# Reshaping a minibinder against a Klebsiella aerogenes permease

The binder covered a helical surface of a Klebsiella aerogenes permease, where nonpolar side chains lay beside glutamines and a histidine. The target sequence may represent just one domain of that protein. All structures and outcomes described here were computed, and none was confirmed by experiment.

Target sequence: MSASPEAASTATPSAEPGGPVGACRKALDSLQAVDPGKAAKLKSQFTTLVTAATQYSNVRGQVNGTTRQAIDAMYQFQTLHLCAGIDQALMDSLASRGEGAMR

Starting binder, 73 residues: MSELDERFLEILERNLRERGYPRLAEGARLFVEAFREAGYSSRSIMEHALRVARDSISPEAVEELERIVEEAP

Initially, the binder's Leu24, Ala28, Phe31, Ala49 and Val52, from helices 2 and 3, gathered around target Phe77. Binder Ala34 and Phe35 covered target Ala70, while Phe31 and Phe35 met target Met74. Hydrogen bonds joined binder Tyr21 to target Gln88, binder His48 to target Gln78, and binder Asp55 and the Val52 backbone to target His81. Each round was compared with the working design, the best one so far.

## Round 1: S56H

The S56H substitution was predicted to improve binding. Ser56, in a binder loop, had only grazed target His81. Histidine hydrogen-bonded to His81 and packed against both it and Ala84, although binder Asp55 lost its own bond to His81. The longer reach of a ring that can both pack and hydrogen-bond plausibly explained the gain. S56H entered the working design.

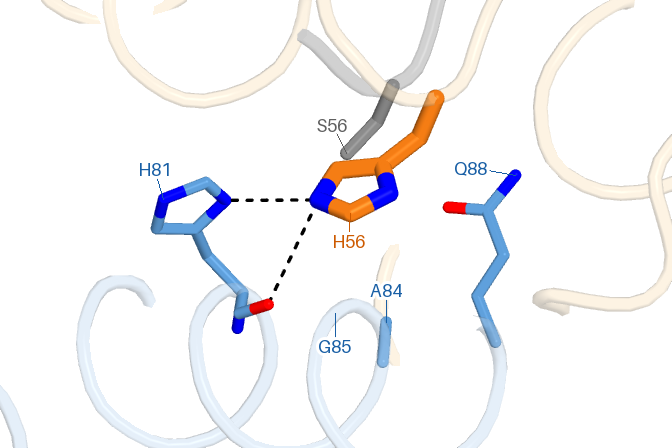
S56H near target His81 and Ala84, with the old side chain gray, the new one orange and target residues blue. Each close-up shows one of several predicted models, with close polar atoms joined by dashes; a bond that most other predictions lack is treated as absent in the text.

## Round 2: A49L

The A49L variant was expected to bind far less strongly. Binder Ala49, in helix 3, had rested against target Phe77, and with leucine there the complex could not be modelled reliably. The space beside the ring may have accommodated little more than a methyl group. Ala49 stayed.

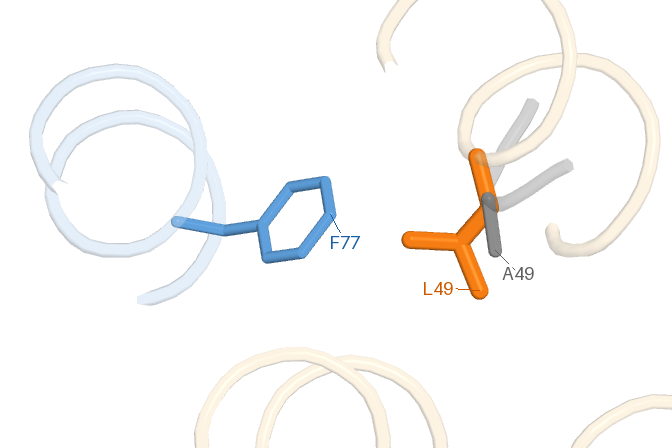
A49L beside target Phe77.

## Round 3: R23Q/F31H/H48N

Following R23Q/F31H/H48N, predicted binding was much worse. Binder Phe31 had packed against target Met74 and Phe77, whereas Arg23 only brushed target Leu80, and His48 lay lightly against Met74 and Gln78. No dependable arrangement emerged. Putting a polar ring in a nonpolar contact was a possible cause, but the three effects could not be separated. All were dropped.

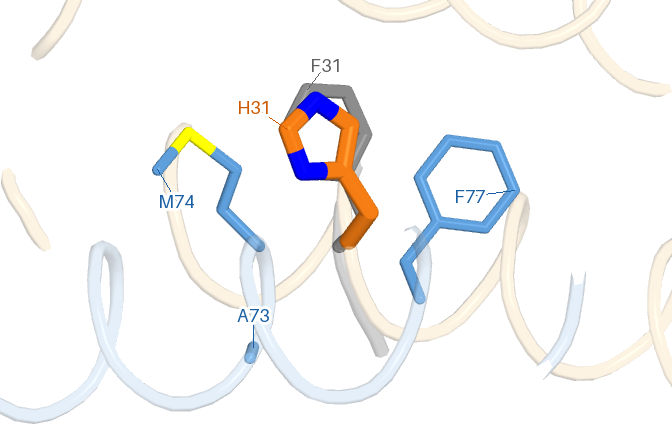
F31H near target Ala73, Met74 and Phe77.

## Round 4: L24M

L24M sharply reduced predicted binding. Binder Leu24, in helix 2, had fitted against target Phe77, Leu80 and His81, but the methionine variant could not be placed with confidence. Both residues are hydrophobic, so leucine's branched, less flexible shape probably mattered. Leucine was retained.

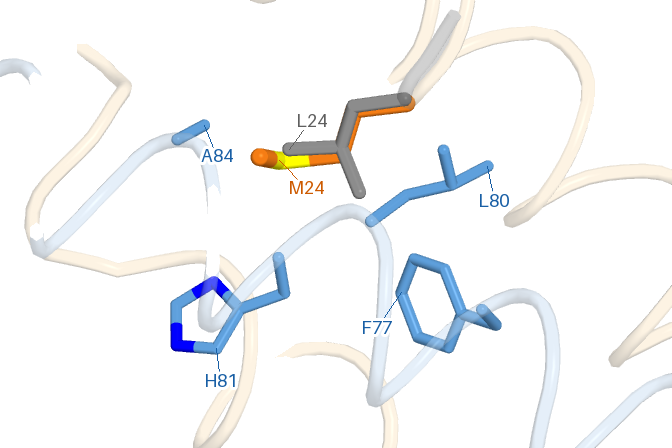
L24M among target Phe77, Leu80, His81 and Ala84.

## Round 5: A34L

The A34L variant was predicted to bind much more weakly. Binder Ala34, in helix 2, had sat against target Ala70, and leucine left the docking uncertain. It may have fitted poorly at this close approach between helices, though no trustworthy structure showed how. It was discarded.

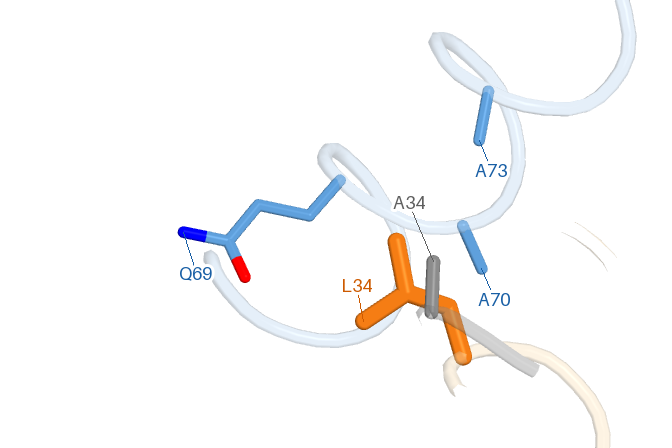
A34L opposite target Gln69, Ala70 and Ala73.

## Round 6: H48L

After H48L, the target was expected to be bound far worse than by the working design. Binder His48, in helix 3, had made only light contact with target Met74 and Gln78, yet the leucine variant gave no reliable complex. Those contacts did not explain so large a loss. Histidine stayed.

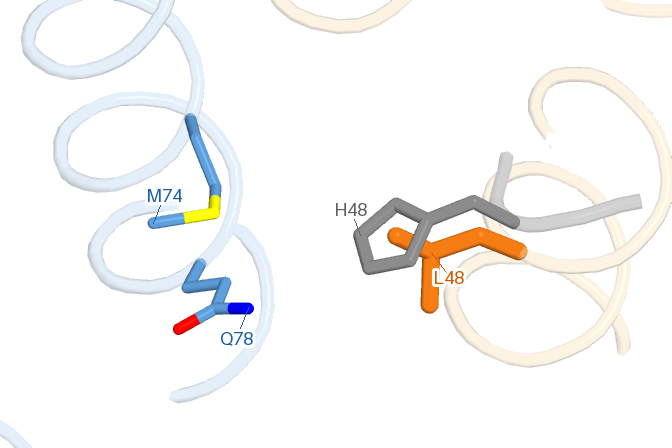
H48L near target Met74 and Gln78.

## Round 7: E37R

The computed effect of E37R was to improve binding. Binder Glu37, in helix 2, had scarcely reached target Thr66, while arginine formed a hydrogen bond to target Gln69. Its long side chain, tipped with hydrogen-bond donors, seemed suited to this polar edge. E37R was carried forward.

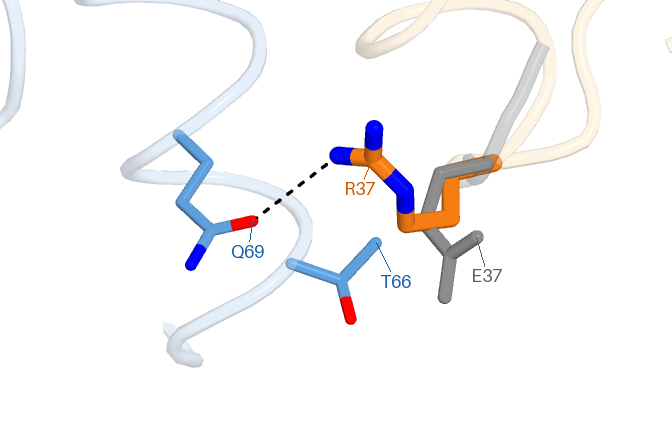
E37R near target Thr66 and Gln69.

## Round 8: L24K/F31H/A49L

The L24K/F31H/A49L variant was predicted to bind far less strongly. All three original binder residues had packed against target Phe77, and their replacement left no credible docking. Lysine and histidine brought polarity to a nonpolar cluster, but A49L had caused a large setback alone, so their roles remained unknown. None was kept.

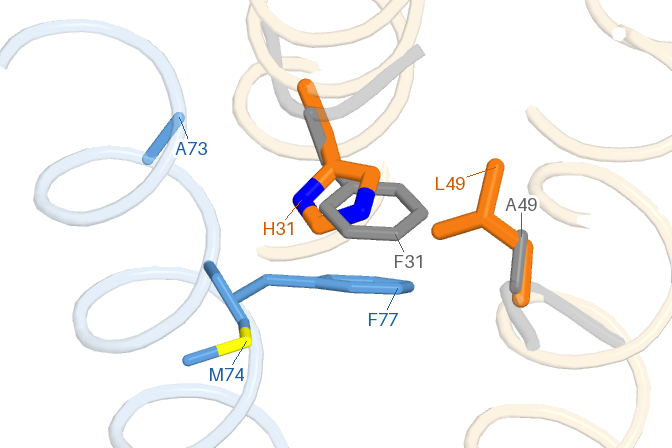
F31H and A49L near target Ala73, Met74 and Phe77, with the variant laid onto the earlier design's pose.

## Round 9: A28G/A49L

With A28G/A49L, modelled binding was again much worse. Both binder alanines had touched target Phe77, and the variant's position on the target was unresolved. Glycine removes a methyl group and tends to loosen a helix. Here it did not compensate for leucine at 49, and its own effect was not isolated. Both alanines remained.

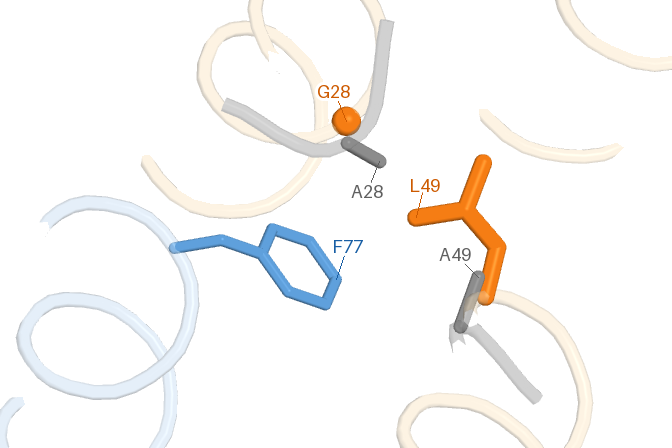
A28G and A49L around target Phe77.

## Round 10: L30N/M46L

L30N/M46L improved predicted binding. Binder Asn30, in helix 2, skimmed target Ala73 just as leucine had, and neither residue at position 46, in helix 3, held a steady target contact. Binder His48 also lost a hydrogen bond to target Gln78. The contacts did not account for the gain, but both substitutions joined the working design.

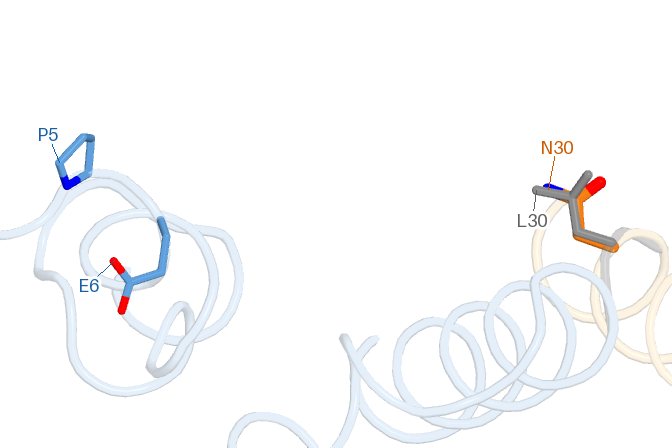
L30N with target Pro5 and Glu6.

## Round 11: A34R/F35V/R37N

The A34R/F35V/R37N variant was expected to bind less strongly. Binder Arg34 extended alanine's contact with target Ala70 to Gln69 and Ala73, so a large residue could be accommodated there. Val35 kept Ala70 but lost phenylalanine's contact with target Met74. Arg37, by now only brushing target Thr66 and Gln69, gave way to an asparagine that brushed Thr66 alone. Uncovering Met74 may have contributed, and the set was rejected.

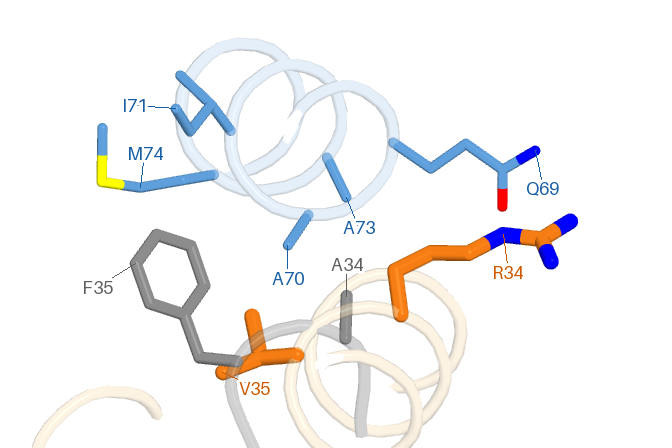
A34R and F35V near target Gln69, Ala70, Ala73 and Met74.

## Round 12: N30D/F35L/R37F

Following N30D/F35L/R37F, the target was predicted to be bound much less well. Binder Asp30 stayed marginal to target Ala73, and Phe37 packed against target Thr66 more closely than arginine had. However, Leu35 lost target Met74 while keeping Ala70, and binder Ala34 lost its packing against Ala70. Phenylalanine's reach at 35 again appeared useful, although it was not tested alone. The working design was unchanged.

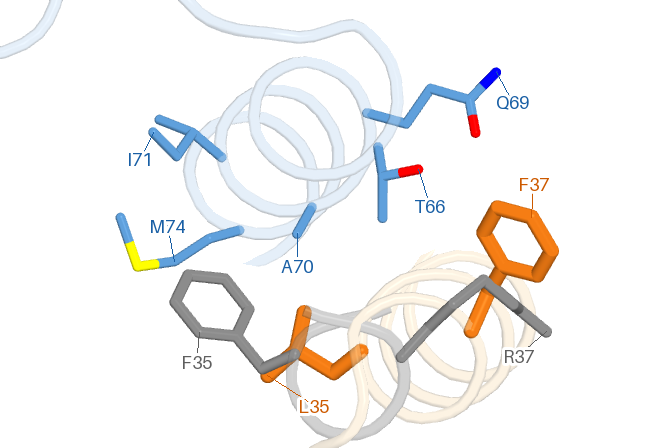
F35L and R37F near target Thr66, Gln69, Ala70 and Met74.

## Round 13: P22E/H48W/V52I

The modelled effect of P22E/H48W/V52I was better binding. Binder Trp48 packed against target Met74, where histidine had merely grazed Gln78. Ile52 preserved valine's packing against target Phe77 and His81 and its backbone hydrogen bond to His81. Position 22 had no steady target contact before or after. Elsewhere, binder Arg23 settled against target Leu80, and Ala49 eased away from Phe77. Tryptophan's broad ring suits a methionine neighbor, but no single substitution could be credited. All three were adopted.

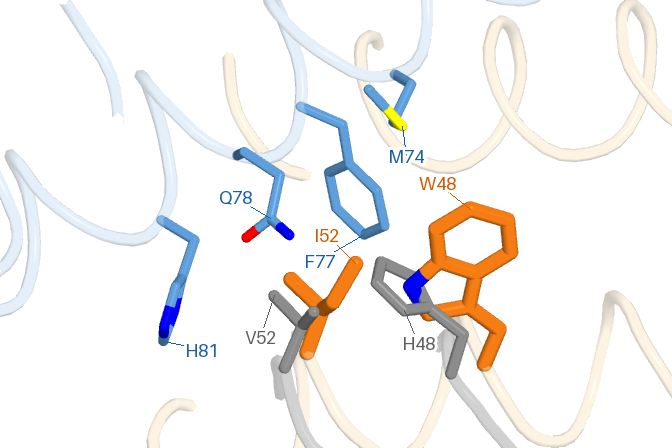
H48W and V52I near target Met74, Phe77, Gln78 and His81.

## Round 14: A49I

The A49I variant was predicted to bind far more weakly. Isoleucine restored the packing against target Phe77 that binder Ala49 had largely given up, but binder Ile52 lost its backbone hydrogen bond to target His81. As with leucine, the added bulk may have wedged helix 3 out of position. Alanine was kept.

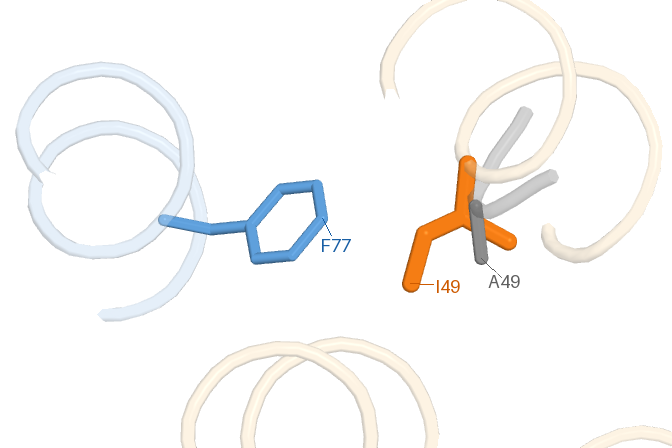
A49I against target Phe77.

## Round 15: A28M

After A28M, computed binding was far worse. Binder Ala28, in helix 2, had lain directly against target Phe77, and methionine gave no convincing complex. Its long side chain probably crowded the ring. The substitution was dropped.

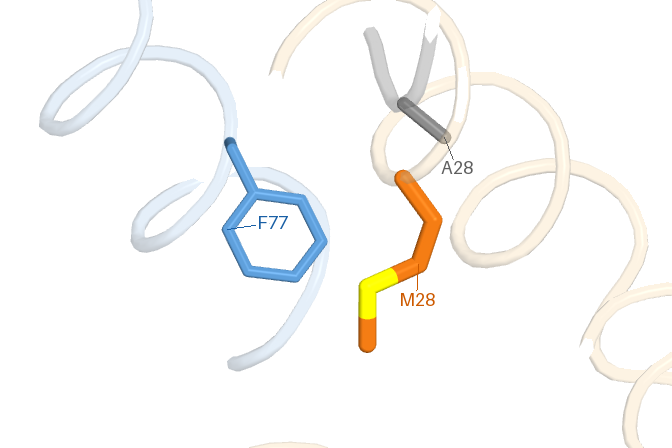
A28M beside target Phe77.

## Round 16: I52N

I52N reduced predicted binding. Like isoleucine, binder Asn52 packed against target Phe77 and His81 and kept the backbone hydrogen bond. Binder Trp48 even gained contact with target Phe77 and Gln78, and Ala49 with Phe77. The cost of burying a polar amide against an aromatic ring may have outweighed these additions. Ile52 stayed.

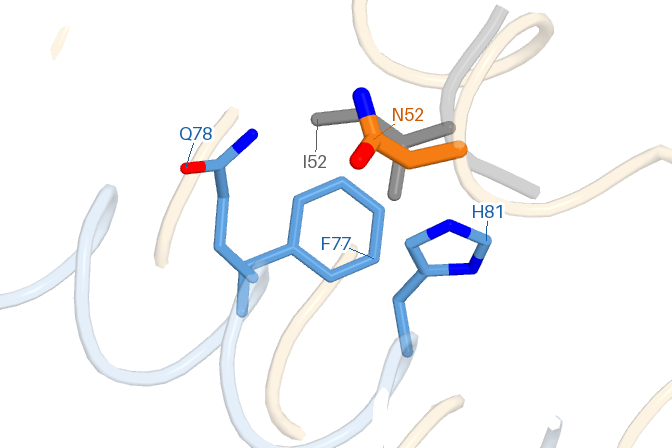
I52N near target Phe77, Gln78 and His81.

## Round 17: R37L/W48Q/H56L

The R37L/W48Q/H56L variant was expected to bind less strongly. Binder Leu37 only grazed target Thr66, without arginine's light touch on Gln69. Gln48 exchanged tryptophan's packing against target Met74 for a faint contact with Gln78. Leu56 still met target His81 but lost histidine's hydrogen bond and its contact with Ala84. Binder Asp55 regained its bond to His81, while Arg23 left target Leu80. Several losses could have contributed, and the set was discarded.

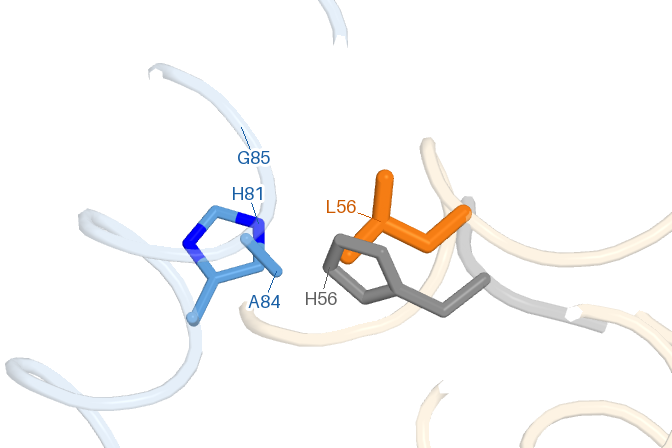
H56L near target His81, Ala84 and Gly85.

## Round 18: A34V/W48V/I52H

Following A34V/W48V/I52H, predicted binding was much worse. Binder Val34 added target Gln69 and Ala73 to its Ala70 contact, and His52 added Gln78 while retaining isoleucine's contacts. Binder Ala49 packed against target Phe77, and His56 hydrogen-bonded to target Gln88. Val48, however, lost Met74 and barely reached Phe77. That loss, or polarity at 52, may have outweighed the wider contact. None was retained.

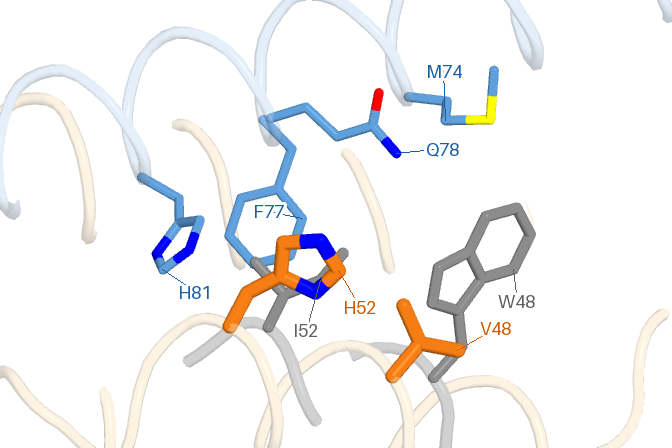
W48V and I52H near target Met74, Phe77, Gln78 and His81.

## The final design

The best design overall came from round 13 and carried P22E/L30N/E37R/M46L/H48W/V52I/S56H. It was predicted to bind far better than the starting design, with a confidently modelled interface.

Final sequence: MSELDERFLEILERNLRERGYERLAEGARNFVEAFRRAGYSSRSILEWALRIARDHISPEAVEELERIVEEAP

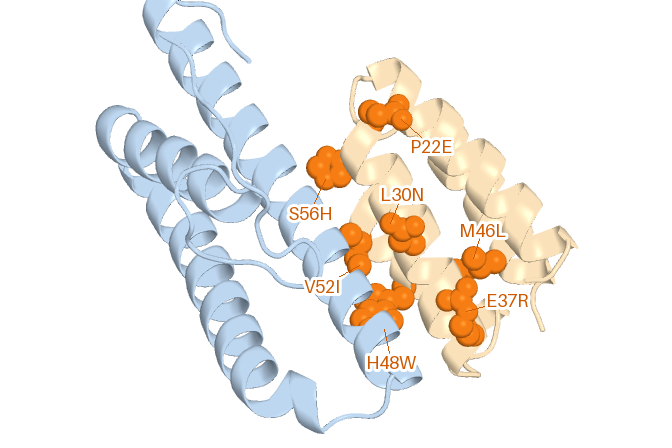
The final complex, with the target pale blue, the binder pale orange and side chains that differ from the start as orange spheres.

## What this target wants from a binder

The predictions favored a close, nonpolar fit around target Phe77, with a branched leucine at binder position 24, small alanines at 28 and 49, and an aliphatic residue such as isoleucine at 52. Binder Phe31, Phe35 and Trp48 covered target Met74, although support for each ring came only from combined substitutions. Alanine at 34 suited target Ala70.

Toward the edges, the models favored a histidine at binder position 56 that both packed against and hydrogen-bonded to target His81. They also favored arginine at 37 near target Gln69, though its hydrogen bond did not persist. Binder Tyr21 and Arg23 completed the interface at target Ala84 and Leu80.

The predictions argued against bulk at binder positions 28 and 49, methionine at 24, leucine at 34 or 48, and a polar side chain at 52. Additional contacts often accompanied weaker predicted binding, so the shape and chemistry of each contact appeared to matter more than their number.